Client: An aspartate sits near several phenylalanines on the face of my target, a DUF7662 domain-containing protein from Cytobacillus. An antibody Fv is designed against that face.

Target sequence: MSNRNSKYEPLQNFLKFQKTKSIKMTFFEVEDILGFTLPKSAYEHEAWWDKSDSHTQSFAWKNAHFIAKPNLKEKKVEFVKHIED

Starting Fv: VH: DVQLQESGPSLVKPSQTLSLTCSVTGDSISNILWSWIRKFPGNRLEYMGFVYTDGSAEYNPSLKSRISITRDTSKNQYYLDLNSVTTEDTATYYCANHLGDYWGQGTLVTVSA VL: DIVLTQSPATLSVTPGNSVSLSCRASQSVRFFLHWYQQKSHESPRLLIKYIPMSASGIPSRFSGSGSGTDFTLSINSVETEDFGMYFCQQRVLRSFTFGGGTKLEIK

Co-folded model of the target and the binder:
């Protein structure tokens, strides 16, 4: 299922342009790209950032071929390039 | 189809508070981040601050002691208050969404005795 | 804070020629840099967001390049409607600093 909630599409587009294997971003930088604040669960739960198909936000990094690795204490996320075989 | 319009006084006396309103149509102000930017004589732009979707705000550190950005979601408006103005605050004031793809027309505010 | 230095301050060009506008940051902003155009008596217009992404509806003759501290806005085959001011903006620190601008004018 493609992303039905296009509000996360700006992050997907940003990540698709990245040429590096890894990019670290603060949650603030993610919010700047999105134009809205991340939900409370993004700040509190690593599961919000996982690759679950039931999480519509996950399509933003999955469709750009990244895995998100949050650090909730530092309020940062690392996106690591992952191309499926 | 988002439109922004600044309103407020065009003349403010030194030491007073400059207060401006941005009226937004075509989207709810609770959905995205909204900003104030000003342009000084001589074409210098200064980012002033923005309001988050939860109503909290972030400010340019250079203005932190004098600035307040607030909103009223029932009126679909957000506001700028700049305290203790001087003639150096004379500028055209713009409201815009935080990403910068929608801007109001701008309103010139002159600070003069 | 991050200082953005734009050069040249003024660039005179004959329509049809191509130009490059420079923006240098005092510290790395990685890819978090925007470019704006502002014509006389108009509001700023976003051209490039988060280098090198074009904003919606921007003609393809505008392109952004660079990373870190050195950035370029290129305008291929300048048209008469392109004359005006161009500003870069950093999106890393909450000051969201603008550069001092480059005026593009007819030669």
């Amino acid at each position: 299922m493609s992303n039905r909630n296009s509000k996360y599409e700006p992050l997907q587009n940003f990540l698709k342009f990245q040429k590096t294997k890894s990019i670290k971003m603060t949650f603030f930088e993610v919010e700047d790209i999105l134009g809205f604040t991340l939900p409370k669960s993004a700040y509190e739960h690593e599961a919000w950032w996982d690759k679950s198909d039931s999480h519509t936000q996950s399509f933003a990094w999955k469709n750009a071929h990244f895995i998100a690795k949050p650090n909730l204490k530092e309020k940062k996320v690392e996106f690591v390039k992952h191309i499926e075989d | 189809d988002v439109q922004l319009q600044e309103s407020g006084p065009s003349l403010v006396k030194p030491s007073q508070t400059l207060s401006l309103t941005c009226s937004v149509t075509g989207d709810s102000i609770s959905n995205i981040l909204w900003s104030w930017i000003r342009k000084f004589p001589g074409n210098r732009l200064e980012y002033m601050g923005f309001v988050y979707t939860d109503g909290s705000a972030e400010y340019n550190p250079s203005l932190k002691s004098r600035i307040s950005i607030t909103r009223d979601t029932s009126k679909n408006q957000y506001y700028l208050d700049l305290n203790s103005v001087t003639t150096e605050d004379t500028a055209t004031y713009y409201c815009a969404n935080h990403l910068g793809d929608y801007w109001g027309q701008g309103t010139l505010v002159t600070v003069s005795a | 804070d991050i200082v953005l230095t734009q050069s040249p301050a003024t660039l005179s060009v004959t329509p049809g020629n191509s130009v490059s506008l420079s923006c240098r940051a005092s510290q790395s902003v990685r890819f978090f840099l925007h470019w704006y155009q502002q014509k006389s008596h108009e509001s700023p217009r976003l051209l490039i967001k988060y280098i090198p992404m074009s904003a919606s509806g921007i003609p393809s003759r505008f392109s952004g390049s660079g990373s870190g501290t050195d950035f370029t806005l290129s305008i291929n085959s300048v048209e008469t409607e392109d004359f005006g001011m161009y500003f870069c903006q950093q999106r890393v620190l909450r000051s969201f600093t603008f550069g001092g601008g480059t005026k593009l004018e007819i030669k």

Consultant: That aspartate is the target's Asp32, in a helix followed by a loop carrying Gly35, Phe36 and Thr37. Numbering is sequential along each chain; antibody residues are marked heavy or light, and unmarked residues belong to the target. Every structure and binding outcome here is a prediction, with no measurement behind it.

Client: Is heavy I32V tolerated without loss of predicted affinity?

Consultant: Yes, it is about unchanged. This CDR-H1 isoleucine only grazes Gly35 and Phe36, and valine still grazes Gly35, so the missing carbon probably does little. The starting design remains our baseline.

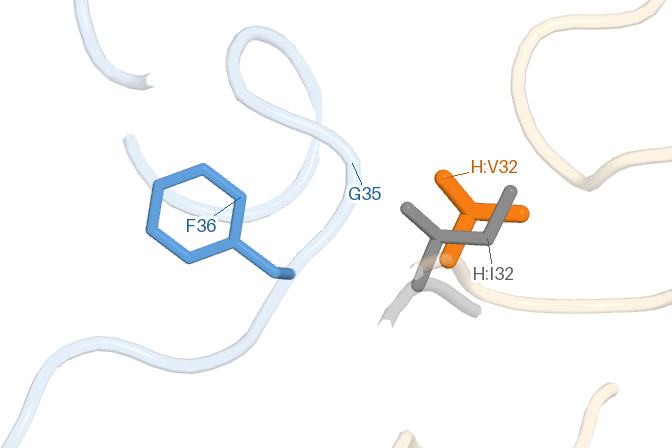
Heavy I32V near target Gly35 and Phe36, with the old side chain gray, the new one orange and target residues blue. Only one of the repeated predictions is pictured each time, with dashes for its possible hydrogen bonds; the discussion ignores those that don't recur across predictions.

Client: Is modelled binding worse or better with light R30H and light R94L?

Consultant: Worse. In CDR-L1, light Arg30 forms a salt bridge with Glu29 and a hydrogen bond to the Lys24 backbone, while light Arg94 in CDR-L3 lies against Phe28. The candidate has no reliable pose, so its contacts are unknown and neither mutation can be singled out.

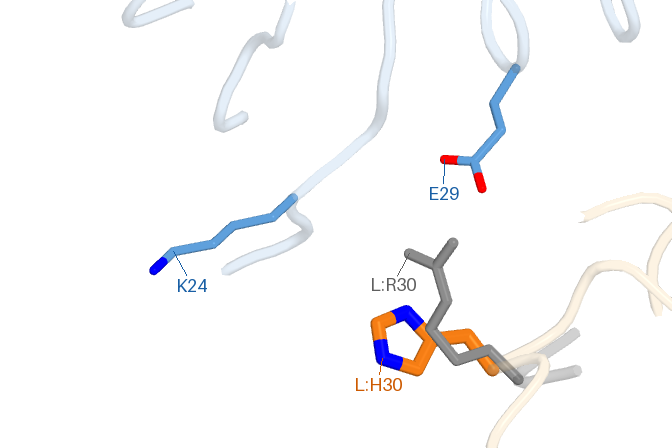
Light R30H with target Lys24 and Glu29.

Client: Real talk, is heavy L33H bad news for predicted binding?

Consultant: No, good news: it rises. This CDR-H1 leucine rests against Gly35 and Phe36 and makes a backbone-to-backbone hydrogen bond with Gly35. Histidine keeps all that and adds hydrogen bonds to the side chain and backbone of Thr37, although heavy Tyr52 loses touch with that threonine. A ring that can both pack and hydrogen-bond seems to suit this partly polar loop. This becomes the baseline.

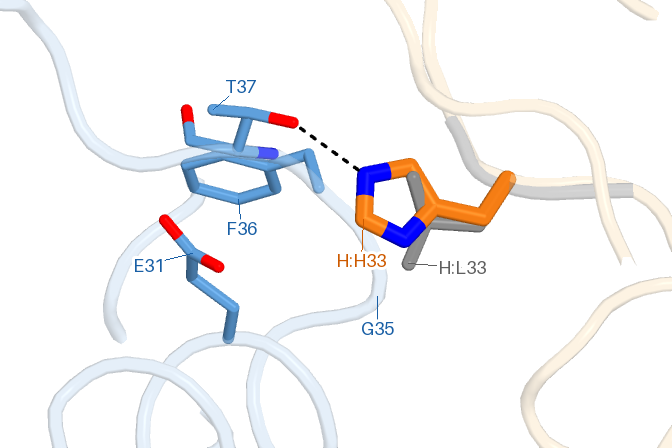
Heavy L33H with target Glu31, Gly35, Phe36 and Thr37.

Client: Does computed affinity hold up with heavy T53N?

Consultant: Yes, at about the same level. In CDR-H2, asparagine does what threonine does, touching Phe36 and hydrogen-bonding to Thr37 and its backbone. Heavy His33 loses one bond to Thr37, and light Phe32 its contact with Ile33. The baseline keeps threonine.

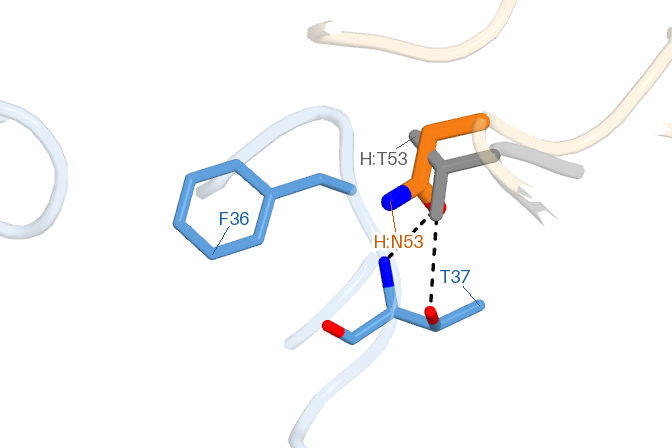
Heavy T53N with target Phe36 and Thr37.

Client: Worse or better with heavy N31L and light V92R?

Consultant: Neither, in the prediction. Both are marginal before and after, the CDR-H1 position skimming Phe36 and the CDR-L3 position skimming Phe28 and Glu29; the arginine forms no salt bridge. Light Phe31 gains contacts with Phe14 and Ile23, while heavy Thr53 loses a bond to Thr37 and light Phe32 leaves Ile33. Neither mutation is kept.

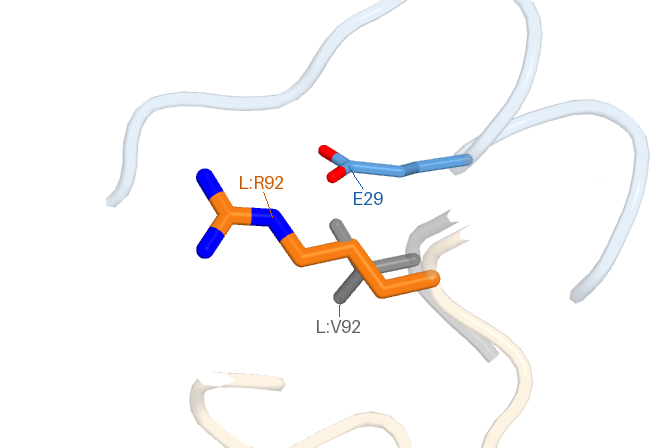
Light V92R near target Glu29.

Client: Are heavy T53L and light F32Y bad news?

Consultant: Yes, predicted binding suffers. Leucine's side chain cannot hydrogen-bond, and it gives up threonine's bonds to Thr37 and its contact with Phe36. In CDR-L1, light Phe32 lies among Phe14, Met25, Glu29 and Ile33; tyrosine hydrogen-bonds to Glu29 but leaves the three hydrophobic partners, though light Phe31 picks up Phe14. Either loss could be responsible.

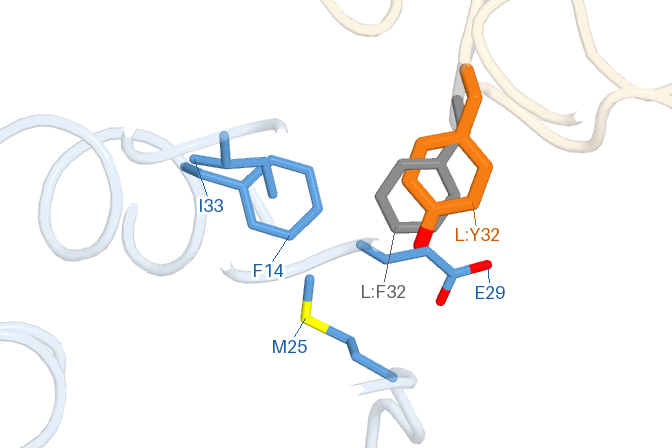
Light F32Y with target Phe14, Met25, Glu29 and Ile33.

Client: Are light F32T and light F96L tolerated?

Consultant: No, modelled affinity is lost. Threonine holds none of light Phe32's partners, and leucine in CDR-L3 loses light Phe96's contact with Phe28. Light Phe31 takes up Phe14, Ile23 and Met25, apparently without making up for two missing rings. Smaller side chains probably cannot span these gaps.

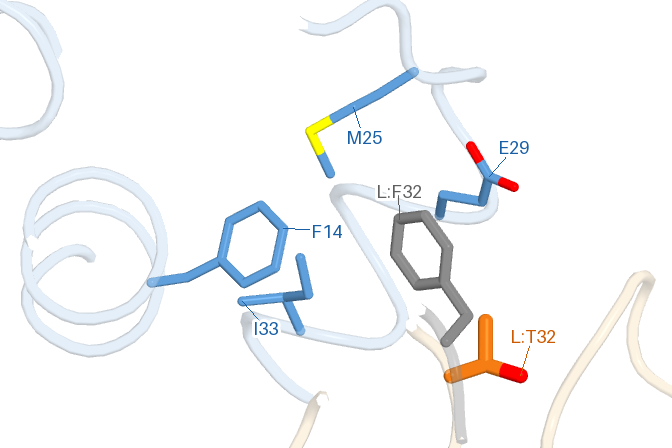
Light F32T with target Phe14, Met25, Glu29 and Ile33.

Client: Is binding expected to be worse or better with heavy I32T and heavy L99Q?

Consultant: Better. Threonine touches Gly35 as isoleucine does. In CDR-H3, glutamine keeps leucine's contact with Gly35 and adds a hydrogen bond to the Ile33 backbone. Light Phe31 gains Phe14, and heavy Thr53 loses a bond to Thr37. An amide reaching exposed backbone at the helix end is a plausible explanation, but the mutations arrive together. Both enter the baseline.

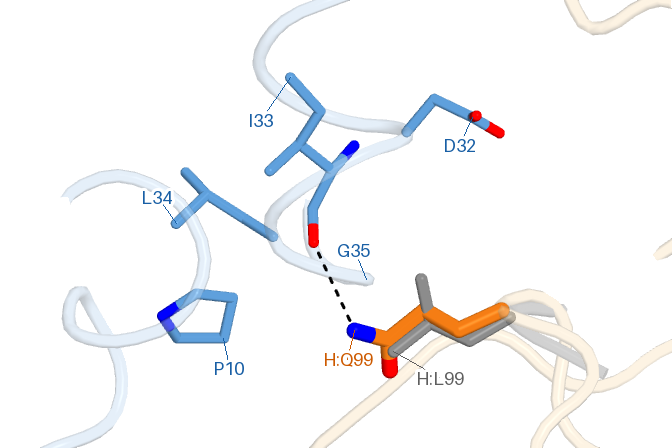
Heavy L99Q with target Pro10, Asp32, Ile33, Leu34 and Gly35.

Client: Real talk, do heavy H33L and heavy T53S hurt?

Consultant: Yes, computed binding falls. Leucine keeps the contacts with Gly35 and Phe36 but forfeits both histidine bonds to Thr37. Serine, a methyl short of threonine, loses Phe36 and only brushes Thr37. Heavy Tyr52 regains contact with Thr37. The drop fits histidine's earlier advantage, though serine may contribute.

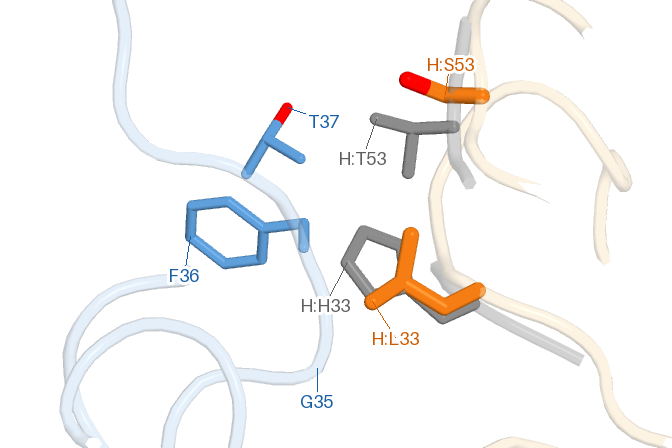
Heavy H33L and heavy T53S with target Gly35, Phe36 and Thr37.

Client: Can the baseline take light R91F without losing affinity?

Consultant: No, a loss is predicted. This CDR-L3 arginine forms a salt bridge with Asp32. Phenylalanine still touches the aspartate but offers its charge no partner, and light Phe96 also loses Phe28. As a lone mutation, this is good evidence that bulk cannot substitute for the charged group.

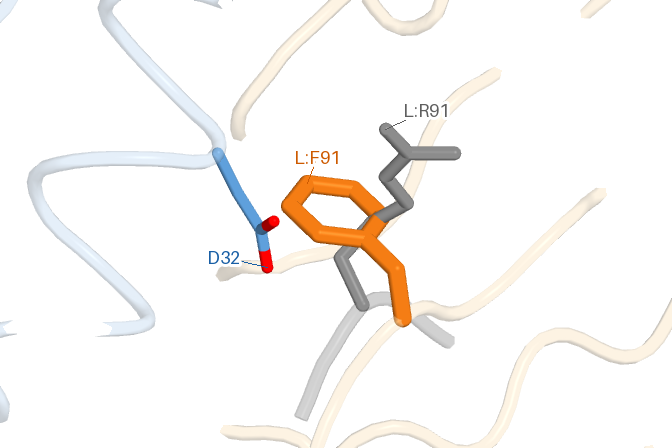
Light R91F with target Asp32.

Client: Worse or better with heavy T32Q and light R30Y?

Consultant: Far worse, by prediction. Glutamine loosens threonine's contact with Gly35. Tyrosine loses both the Glu29 salt bridge and the Lys24 backbone bond, and finds no lasting replacement. I suspect mainly the missing arginine, but this pair cannot establish that.

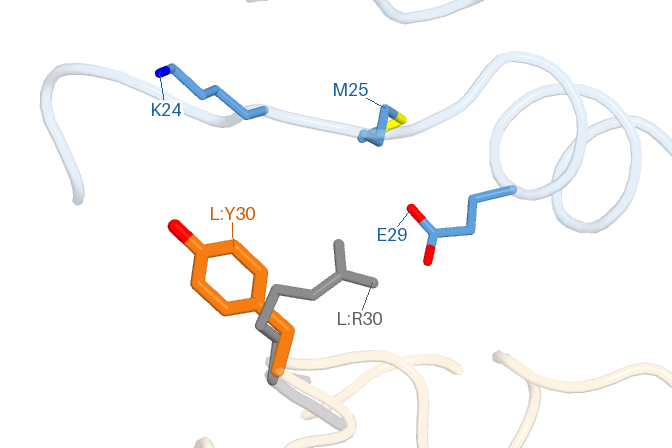
Light R30Y with target Lys24, Met25 and Glu29.

Client: Is there bad news with heavy F50Y and light R30S?

Consultant: Yes, modelled binding weakens. Either ring at this CDR-H2 position just brushes Phe28. Serine is uncharged and probably too short for arginine's links to Glu29 and Lys24, which both vanish. Heavy Gln99 also loses its Ile33 bond, and light Phe32 replaces light Phe31 against Phe14.

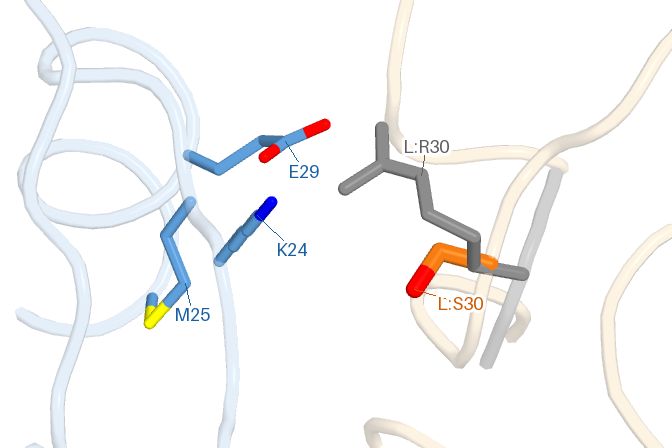
Light R30S with target Lys24, Met25 and Glu29.

Client: Are light F31L and light R91K tolerated?

Consultant: No, expected affinity drops. In CDR-L1, leucine abandons the ring's contacts with Phe14 and Ile23 and merely grazes Gln18, while light Phe32 takes up Phe14. Lysine keeps the positive charge yet loses the Asp32 salt bridge. Arginine's reach and broad, flat tip may matter, although the lost ring could also explain the drop.

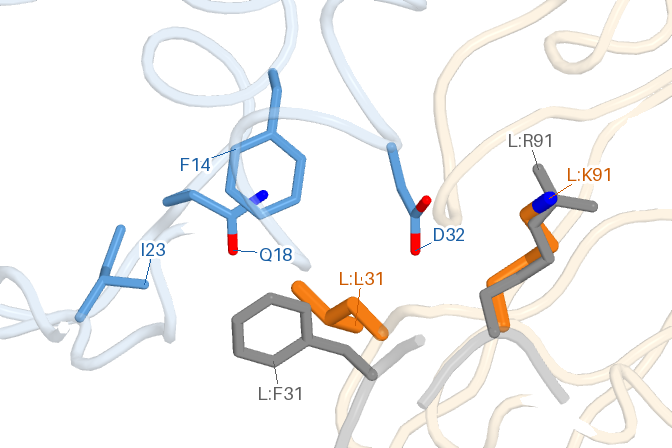
Light F31L and light R91K with target Phe14, Gln18, Ile23 and Asp32.

Client: Is predicted binding worse or better with light P52S and light V92A?

Consultant: Better. In the baseline, the CDR-L2 proline has no consistent contact, whereas serine settles against Phe17. Alanine gives up valine's faint contacts with Phe28 and Glu29. Light Phe32 loses Met25, and light Tyr50 its hydrogen bonds to Asp32, so the contacts don't readily explain the gain. Removing proline might let the loop relax. Both mutations join the baseline.

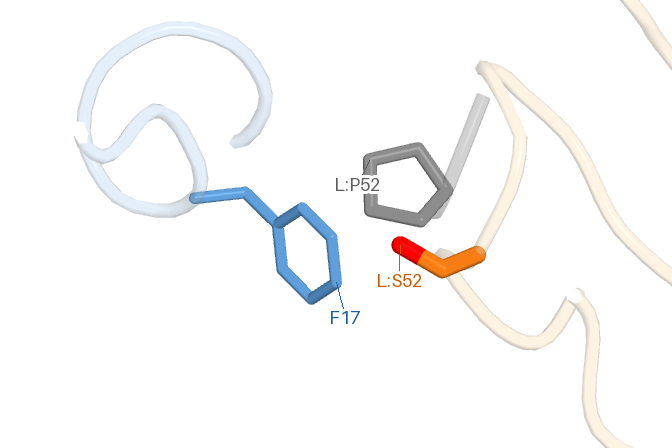
Light P52S with target Phe17.

Client: Real talk, are heavy D54G and light R94K bad news?

Consultant: No, the prediction is neutral. The CDR-H2 position stays clear of the target with either residue, and lysine lies against Phe28 as arginine does, probably through its long aliphatic stem. Heavy Thr53 gains a bond to the Thr37 backbone, but the baseline stands.

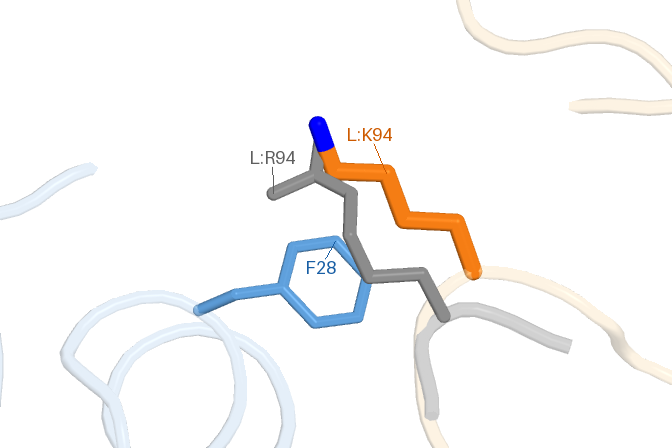
Light R94K with target Phe28.

Client: Does affinity survive light R30S with light Y50R?

Consultant: No, the predicted loss is large. Serine again drops the links to Glu29 and Lys24. In CDR-L2, tyrosine covers Phe14 and Ile33; arginine leaves Phe14, touching Asp32 and Ile33 and hydrogen-bonding to their backbones. The antibody adopts a different pose, so those new bonds are not simple additions to the old interface.

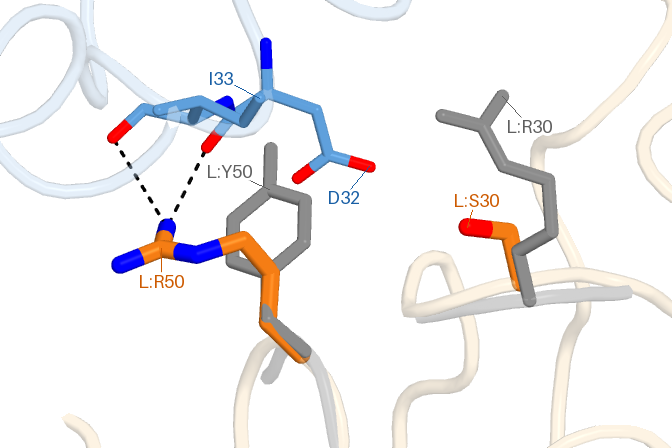
Light Y50R and light R30S with target Asp32 and Ile33, the old binder laid onto the new pose.

Client: Worse or better with heavy T53N and heavy H98Y?

Consultant: Neither; computed binding is about unchanged. In CDR-H3, tyrosine touches and hydrogen-bonds to Asp32 just as histidine does. Asparagine keeps Phe36 and makes two bonds to Thr37, but heavy His33 loses its two, which looks like a trade. Added contacts from heavy Tyr52 to Thr37, and from light Phe32 and light Tyr50 to Asp32, bring no net gain. Neither mutation is carried forward.

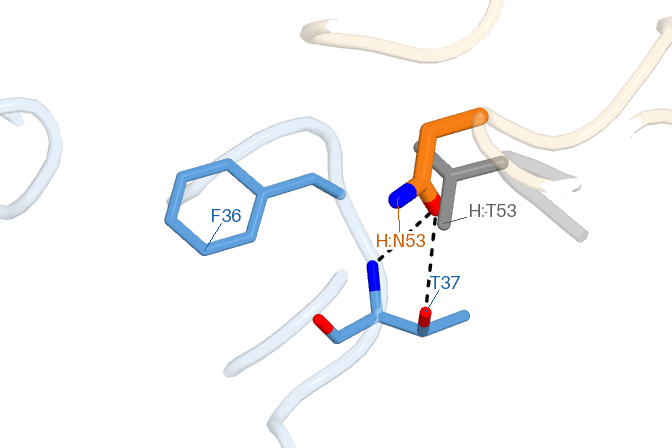
Heavy T53N with target Phe36 and Thr37.

Client: Are heavy H33A and light S52E bad news?

Consultant: Yes, predicted binding suffers. Alanine retains the backbone bond to Gly35 but loses histidine's packing and both Thr37 bonds. Glutamate touches Phe17 as serine does, though a charge beside that ring may be unwelcome. Heavy Thr32, heavy Tyr52 and heavy Thr53 gain contacts with the target loop, apparently too little to compensate.

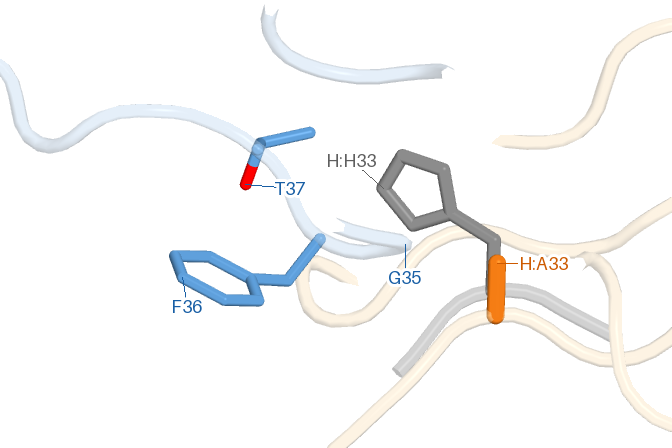
Heavy H33A with target Gly35, Phe36 and Thr37.

Client: Which design comes out best overall?

Consultant: The baseline carrying heavy I32T, L33H and L99Q with light P52S and V92A. It is predicted to bind far better than the start, with a confidently modelled interface.

Final Fv: VH: DVQLQESGPSLVKPSQTLSLTCSVTGDSISNTHWSWIRKFPGNRLEYMGFVYTDGSAEYNPSLKSRISITRDTSKNQYYLDLNSVTTEDTATYYCANHQGDYWGQGTLVTVSA VL: DIVLTQSPATLSVTPGNSVSLSCRASQSVRFFLHWYQQKSHESPRLLIKYISMSASGIPSRFSGSGSGTDFTLSINSVETEDFGMYFCQQRALRSFTFGGGTKLEIK

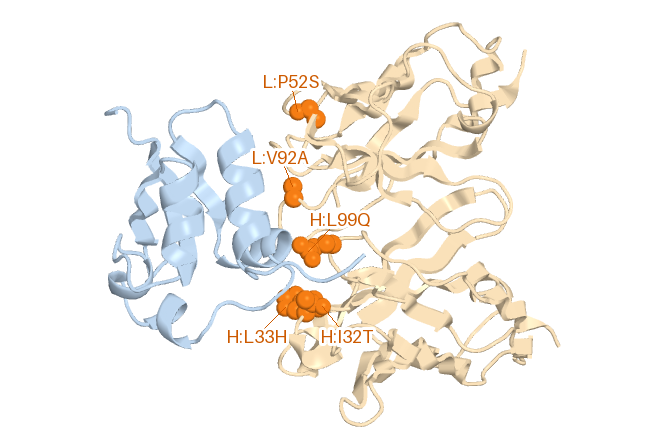
The final complex, with the target pale blue, the binder pale orange and side chains that differ from the start as orange spheres.

Client: So what does this target want from a binder?

Consultant: The predictions favor arginines facing its two helix acids: light Arg91 at Asp32, and light Arg30 at Glu29 and the Lys24 backbone. Every candidate replacing either fares worse, though only light Arg91 is changed alone. Asp32 also takes a hydrogen-bonding ring at heavy position 98, histidine or tyrosine.

Along the helix end and loop, they favor polar side chains that also pack: heavy His33 across Gly35, Phe36 and Thr37, threonine or asparagine at heavy position 53, and probably heavy Gln99, which in the final model bonds to the backbones of Ile33 and Leu34.

On the hydrophobic surface, they favor keeping the rings: light Phe31 over Phe14, Ile23 and Met25, light Tyr50 over Phe14 and Ile33, and light Phe96 against Phe28, along with light Phe32, which ends up beside Glu29. Light Ser52 and light Met53 cover Phe17, and either arginine or lysine at light position 94 serves Phe28. Much of this rests on paired mutations, but the predictions argue against shrinking those rings, replacing the salt-bridging arginines, or removing the hydrogen-bonding groups that face Thr37.